# Side-chain changes in a minibinder against a Streptomyces NYN domain-containing protein

The target is an NYN domain-containing protein from Streptomyces, possibly a single domain of it.

Target sequence: MISPPRDEPPALEAHEEEEAENAGPPTLVVDGRGIMTAGRTAASPRAPSMRLLGSALTAIRRKYPDHHVVTVIGTDTVDAVEYDEQHLVDRAIEEGHIVTVPSSSPQAALNVAQQLDATVVSMDNMLRFRAPHPWVGEQGRFIKLARVERDWVFV

Starting binder sequence: DEEFERELREARELATVMLKLLAMMGSGMTLEDVKRTAREEGFIGLRRIEALRSPEELREFAREVEEEYRRMLRERRRR

Predicted structure:
Amino acid sequence: MISPPRDEPPALEAHEEEEAENAGPPTLVVDGRGIMTAGRTAASPRAPSMRLLGSALTAIRRKYPDHHVVTVIGTDTVDAVEYDEQHLVDRAIEEGHIVTVPSSSPQAALNVAQQLDATVVSMDNMLRFRAPHPWVGEQGRFIKLARVERDWVFV
Amino acid sequence: DEEFERELREARELATVMLKLLAMMGSGMTLEDVKRTAREEGFIGLRRIEALRSPEELREFAREVEEEYRRMLRERRRR
């Protein structure tokens, strides 16, 4: 008789569970502009801040610890970061935490997220982009970030 | 192990390159502009990037690279 050994469980069921888990949580593409300029107004302009970005990314990674998180930031925004924070920009690029683009970061974040079937994280509600990017309204495709006093809140 | 961690770092680097290339194309750059930048910057994966024939091939490659990196992140967590 050719029965398989009882102590070898069927691999097919285990493989399919691992393959479903391997699909995993989606990549989070973070629109960095609003985060870095949080609290800035026309009457009180301030340099974009890597400190603000860092605090937001800490909060994002704490809430979404299993996600690949990447931040998209316009070149004009990173060029405006103060000299004493430029080393933080360089390190973040080198470590793959941010990607710089020659265009507006809300639009760039949407474009990248569309191509990767990823989720966008932004302080911008993206209302002006919803008609050309209707997928932003689908469940799980957009996470609104807000700053309340010194805390980052997911809305 | 050290071999896995080296492969993870390389996958991360390539995934970062792919995200940058997608963002560049989304800003209106042509595939040839993207390739030129990759050459000038010395991006990892240049051989595969040079072989791309269309924007759609770049998107497909970027998705493959991103999915592989996501898979490796999940695998590291299990270790």
């Amino acid at each position: 008789m050719i029965s398989p050994p009882r102590d070898e469980p069927p691999a097919l069921e285990a493989h399919e569970e691992e393959e479903a888990e391997n699909a995993g949580p989606p990549t989070l593409v973070v629109d960095g502009r609003g985060i870095m300029t949080a609290g800035r107004t026309a009457a009180s302009p301030r340099a974009p801040s890597m400190r603000l970005l860092g605090s937001a990314l800490t909060a994002i990674r704490r809430k979404y610890p299993d996600h690949h998180v990447v931040t998209v930031i316009g070149t004009d925004t990173v060029d405006a970061v103060e000299y004493d924070e430029q080393h933080l920009v360089d390190r973040a690029i080198e470590e793959g935490h941010i990607v710089t683009v020659p265009s507006s970061s809300p639009q760039a974040a949407l474009n990248v997220a569309q191509q990767l079937d990823a989720t966008v994280v932004s302080m911008d509600n993206m209302l002006r982009f919803r008609a050309p990017h209707p997928w932003v309204g689908e469940q799980g495709r957009f996470i609104k970030l807000a700053r309340v006093e010194r805390d980052w809140v997911f809305v | 192990d050290e071999e896995f961690e080296r492969e993870l770092r390389e996958a991360r680097e390539l995934a970062t390159v792919m995200l940058k290339l997608l963002a560049m194309m989304g800003s209106g750059m042509t595939l040839e502009d993207v390739k030129r930048t990759a050459r000038e910057e010395g991006f990892i994966g240049l051989r595969r990037i040079e072989a791309l024939r269309s924007p759609e091939e770049l998107r497909e490659f970027a998705r493959e690279v991103e999915e592989e990196y996501r898979r490796m992140l999940r695998e590291r967590r299990r270790r």

All structures and binding effects described here are computed rather than measured.

## R74->N

Binder R74, on helix 4, hydrogen-bonds to the backbone of target E21, N22 and A23 and packs against N22 through G24. When R74->N is modeled, the complex is destabilized. N74 touches only target G24, probably because it is too short to reach the backbone carbonyls that arginine serves.

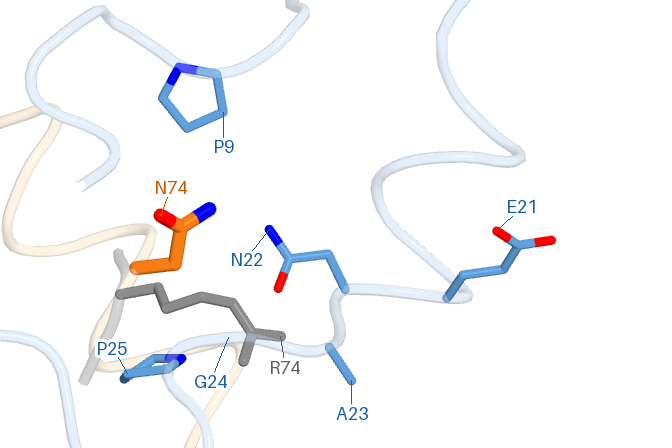
R74->N beside target E21 through P25, with the old side chain gray, the new one orange and target residues blue. Only one of the repeated predictions is pictured each time, with dashes for its possible hydrogen bonds; a bond that most other predictions lack is treated as absent in the text.

## L19->F

On binder helix 1, L19 lies against the hydrophobic target residues V70, V112 and L116. L19->F is likely a setback for binding. The ring adds target H68 and V99, but binder R70 loses two backbone hydrogen bonds, suggesting that bulk here disturbs the fit of helix 4.

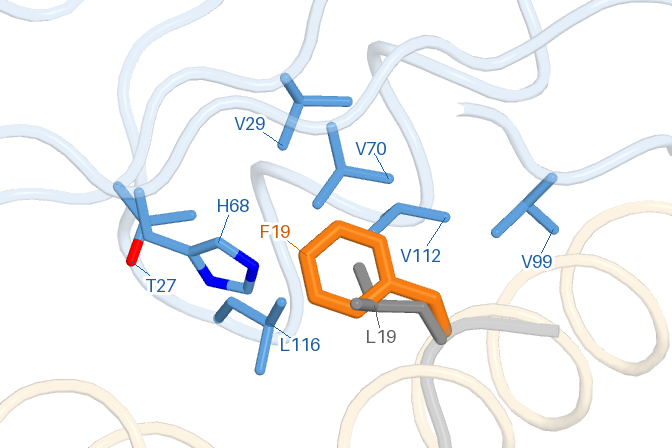
L19->F among target H68, V70, V99, V112 and L116.

## Y69->W

Binder Y69, on helix 4, rests on H68 in a target loop. Predicted affinity with Y69->W is severely compromised. The variant cannot be placed reliably, so its contacts are unknown; the larger indole may simply not fit.

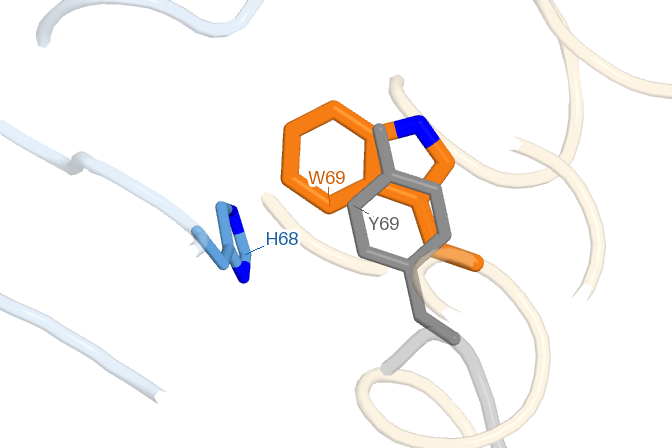
Y69->W next to target H68.

## T16->A/E66->M

T16 on binder helix 1 contacts target G96, while E66 on helix 4 hydrogen-bonds to target T27 and H68 and packs against T27 and L116. With T16->A/E66->M in place, predicted binding stays about level. A16 grazes target V99, and M66 keeps only the L116 contact. Binder R12 gains a bond to the target E94 backbone, so gains and losses may cancel. The starting design remains the parent sequence.

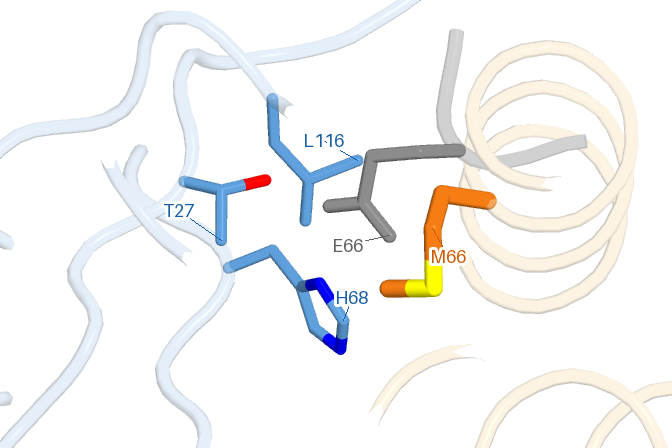
E66->M with target T27, H68 and L116.

## E13->Q/L19->A

On binder helix 1, E13 has no lasting contact, and L19 sits against target V70, V112 and L116. The interface of E13->Q/L19->A is likely better than that of the parent sequence, and both changes are carried forward. The binder shifts: Q13 bonds to the target E94 backbone and packs against E95, while A19 retains only L116. Removing a negative charge near two glutamates may help, as may letting the helix resettle around a smaller residue, but the effects cannot be separated.

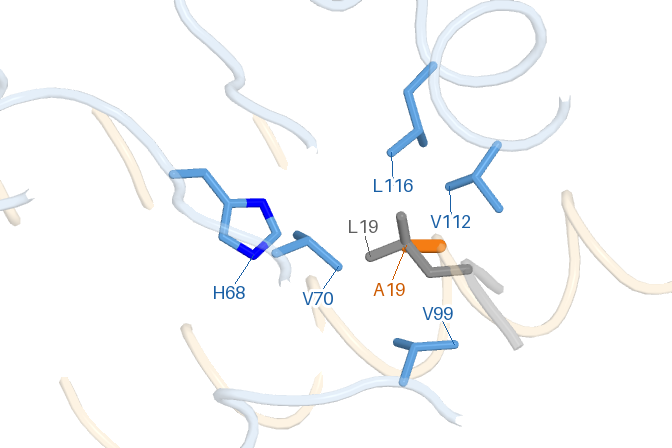
L19->A facing target H68, V70, V99, V112 and L116.

## G26->H/R70->A

G26 on binder helix 1 skims target Q115, and R70 on helix 4 lies against target P26. Variant G26->H/R70->A has a predicted affinity far below that of the parent sequence. H26 hydrogen-bonds to target N111 and A70 still touches P26, but binder Q13 and A19 lose packing. The histidine may displace helix 1, or the arginine may matter more than its contact suggests.

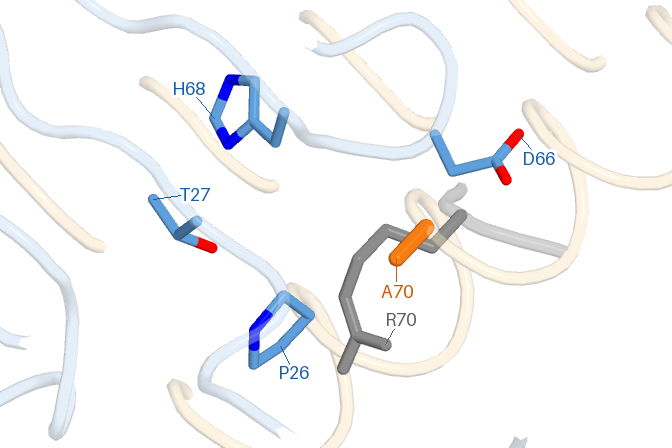
R70->A near target P26, T27, D66 and H68.

## E66->R/R77->D

On binder helix 4, E66 bonds to target T27 and H68, and R77 touches target P65 and forms a salt bridge with D66. When both charges are reversed, the modeled complex is destabilized. R66 trades its hydrogen bonds for packing on target P26, and D77 only brushes P65. Replacing a salt bridge with two neighboring acids plausibly contributes.

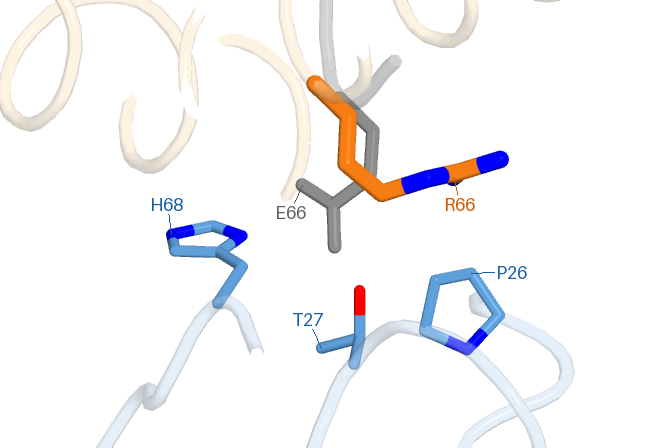
E66->R beside target P26, T27 and H68.

## R59->V/Y69->V

Also on binder helix 4, R59 makes marginal contact with target Q115, and Y69 leans on target H68. R59->V/Y69->V is likely an improvement in binding, and it becomes the parent sequence. The valines pack against those same partners, while binder K20, A23 and M24 gain contacts with target T100, V101 and P102, respectively. Compact side chains may let helix 1 settle along this target strand, though neither change can be credited alone.

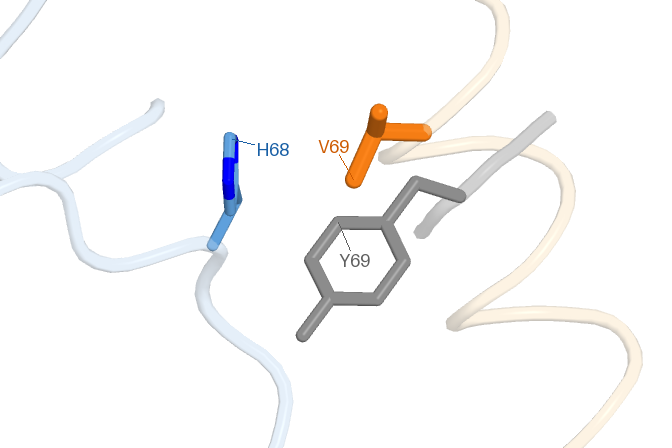
Y69->V against target H68.

## E66->S

Binder E66 bonds to target T27 and H68 and packs against T27 and L116. Predicted affinity with E66->S is compromised. Serine keeps only the T27 bond, and binder K20 and A23 lose their hold on target T100 and V101. Since the methionine variant held level without either hydrogen bond, these distant losses may matter more than the missing H68 bond.

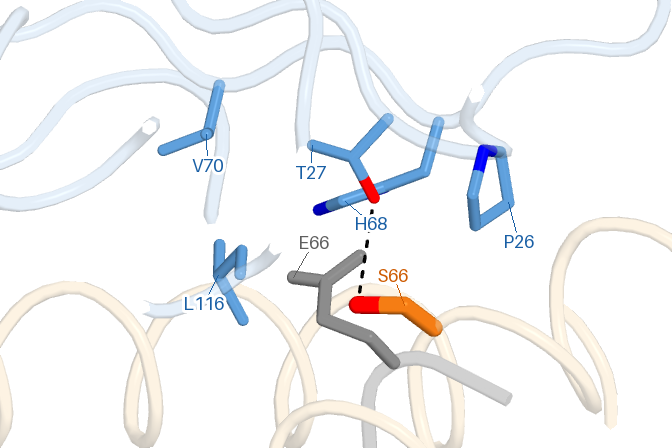
E66->S with target P26, T27, H68, V70 and L116.

## K20->R/G26->L

On binder helix 1, K20 lies across target V99 and bonds to both the backbone and side chain of T100; G26 is just within reach of target N111. With K20->R/G26->L in place, predicted binding falls sharply. The binder moves, R20 bonds instead to the target I93 backbone, and L26 presses on target N111 and V112. Contacts with target E94, V101 and P102 are lost from their former binder partners, suggesting that one or both larger residues push the helix out of register.

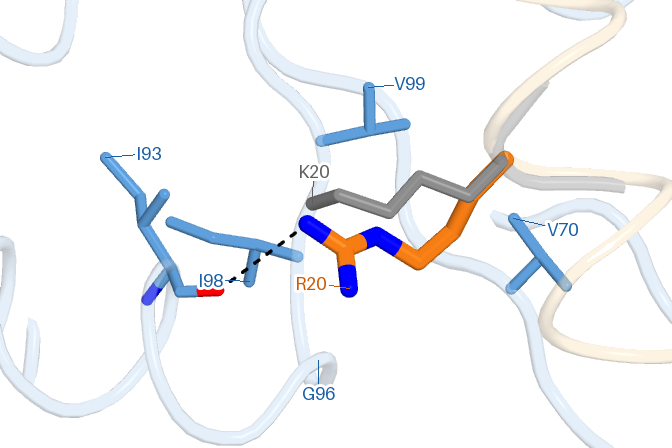
K20->R near target I93, G96 and V99, with the old binder laid onto the new pose.

## R12->D/V69->H

Binder R12, on helix 1, and V69, on helix 4, both touch target H68. The interface of R12->D/V69->H is likely much worse than that of the parent sequence. H69 maintains the contact, D12 nearly loses it, and binder Q13, A23 and M24 each give up an interaction. An aspartate may be unwelcome near target E94 and E95, although the histidine could also be responsible.

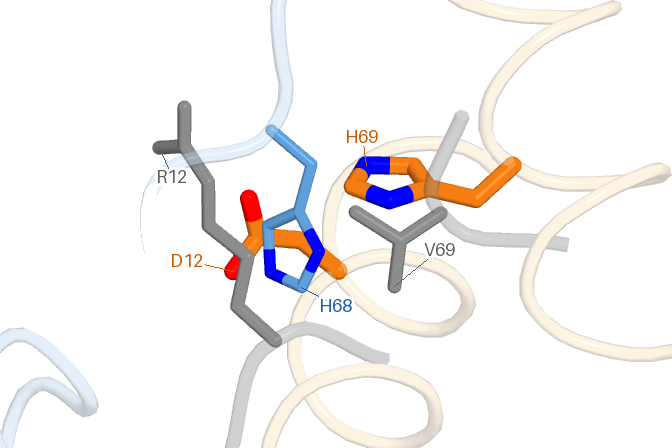
R12->D and V69->H around target H68.

## V69->T/L73->N

V69 and L73, a turn apart on binder helix 4, give target H68 a nonpolar surface to rest on. Variant V69->T/L73->N has a lower predicted affinity than the parent sequence. T69 still packs there, but N73 only grazes target H67 and H68. Polar replacements probably cover the ring less effectively.

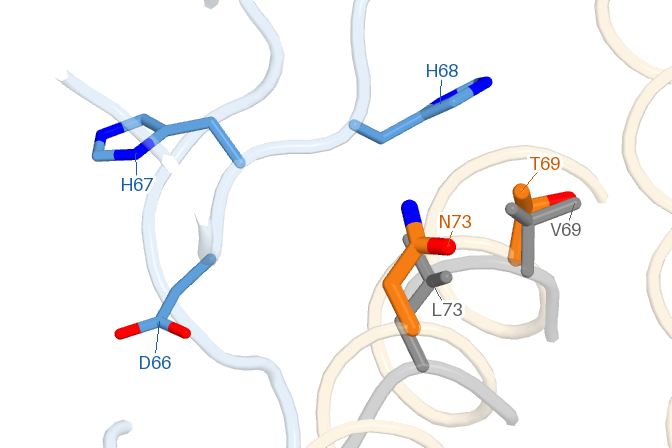
V69->T and L73->N beside target D66, H67 and H68.

## L22->R/R70->E

L22 on binder helix 1 packs against target Q115 and L116, and R70 on helix 4 against target P26. When L22->R/R70->E is modeled, the complex is greatly destabilized. No dependable binding arrangement emerges to explain why. Charge at a hydrophobic contact and an acid near the target's glutamate-rich N-terminal stretch are both plausible liabilities.

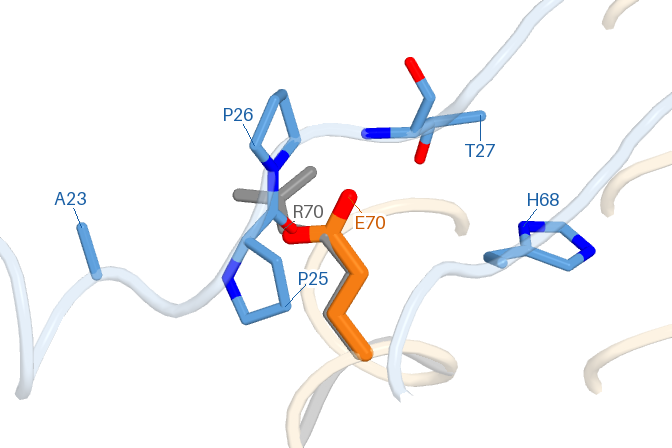
R70->E near target A23, P25, P26, T27 and H68, with the variant laid onto the earlier design's pose.

## A23->L/G26->L

On binder helix 1, A23 meets target V101, and G26 lightly touches target N111. A23->L/G26->L is likely a major setback for binding. L23 reaches target V72, V99, V101, A108 and V112, and L26 reaches N111 and V112, yet binder Q13 and K20 lose their hydrogen bonds. The leucines may wedge the helix away from those polar partners.

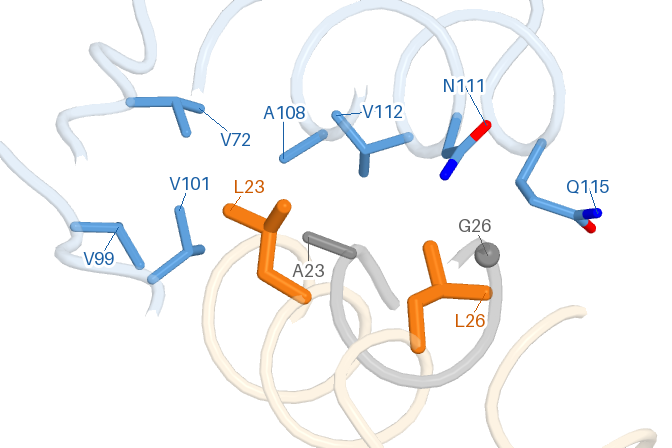
A23->L and G26->L among target V72, V99, V101, A108, N111 and V112.

## A62->L

A62 on binder helix 4 is in faint contact with target L116. Predicted affinity with A62->L is heavily compromised. Leucine packs against L116, but binder L22 loses that same partner and R70 leaves target P26. The new side chain seems to crowd a space already filled.

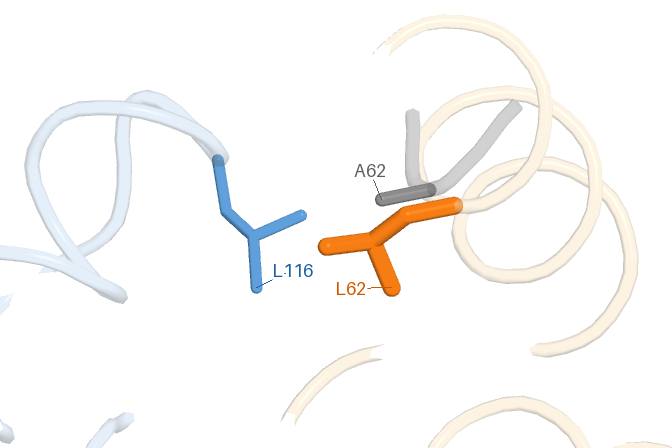
A62->L next to target L116.

## T16->A

T16 on binder helix 1 now packs against target G96 and V99. With T16->A alone in place, predicted binding rises, and the variant becomes the parent sequence. A16 keeps the G96 contact, binder R9 gains a salt bridge with target E95, and binder R12 meets target H97, although M24 and V59 lose their packing. Alanine favors helices and may allow a closer approach to this loop. Its earlier pairing with E66->M, in a different parent sequence, showed no net gain.

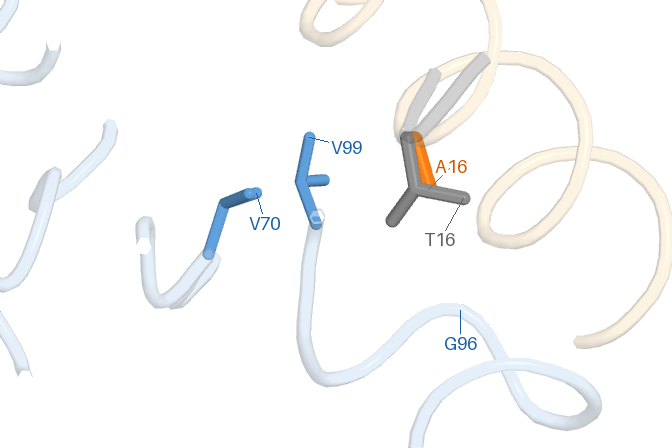
T16->A facing target V70, G96 and V99.

## R12->Y

R12 on binder helix 1 lies against target H97. The interface of R12->Y is likely about equal to that of the parent sequence, which is retained. Tyrosine touches both target H68 and H97, perhaps offsetting the loss of the salt bridge between binder R9 and target E95.

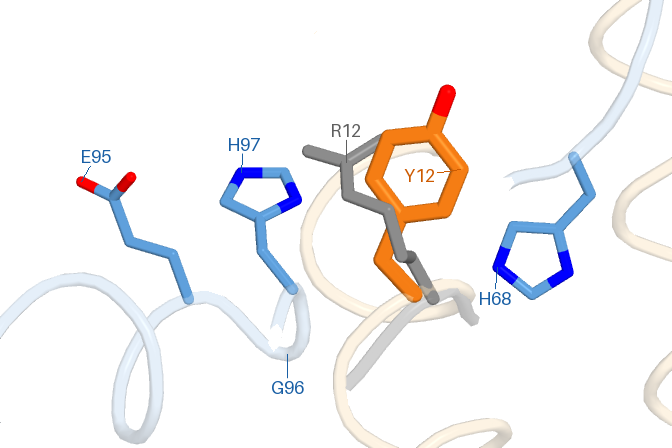
R12->Y with target H68, E95, G96 and H97.

## L22->I/E66->A

Binder L22 packs against target Q115 and L116, while binder E66 bonds to target T27 and H68. Variant L22->I/E66->A roughly matches the parent sequence in predicted affinity and is not carried forward. I22 adds target V112, whereas A66 scarcely reaches T27 and H68. The extra packing may compensate, or the glutamate's bonds may be dispensable.

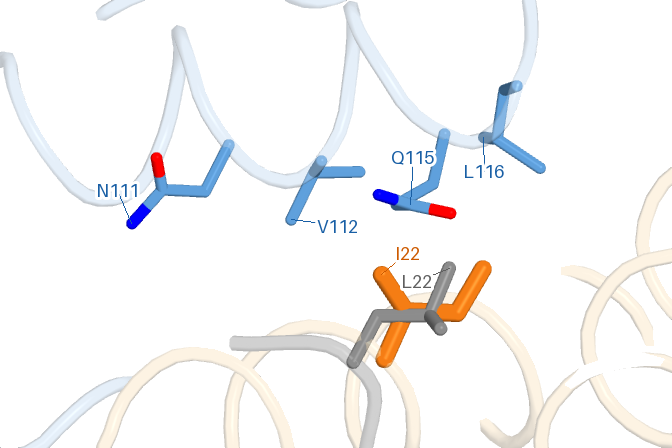
L22->I among target N111, V112, Q115 and L116.

## The resulting design

The best design carries E13->Q/T16->A/L19->A/R59->V/Y69->V. It is predicted to bind far better than the starting design, with a confidently modeled interface.

Final binder sequence: DEEFERELREARQLAAVMAKLLAMMGSGMTLEDVKRTAREEGFIGLRRIEALRSPEELVEFAREVEEEVRRMLRERRRR

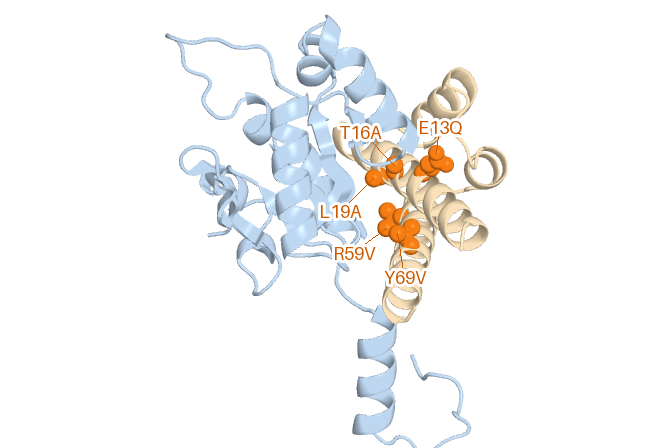
The whole final complex, with the target pale blue, the binder pale orange and side chains that differ from the start as orange spheres.

## What the target wants from a binder

Along binder helix 1, the predictions favor small residues at 16, 19, 23 and 26, close to the target surface, and a hydrophobic residue at 22 against target Q115 and L116. Polar contacts accompany this packing: binder R9 with target E95, Q13 with the E94 backbone, and K20 with T100. Position 12 accepts arginine or tyrosine.

Along helix 4, they favor compact V59 and A62, with nonpolar V69 and L73 against target H68. The favored design keeps arginines at 63, 70, 74 and 77, which reach the target Q115 backbone, P26, the N22 and A23 backbone, and D66, respectively; of these, only R74 is tested alone. Glutamate suits position 66, where serine does worse, although paired variants with methionine or alanine hold level.

The predictions argue against added bulk at 19, 62 and 69 and, on the evidence of paired changes, against enlarging 23 or 26 or introducing acids at 12, 70 or 77. On this target, a larger side chain often gains contacts of its own while costing others elsewhere.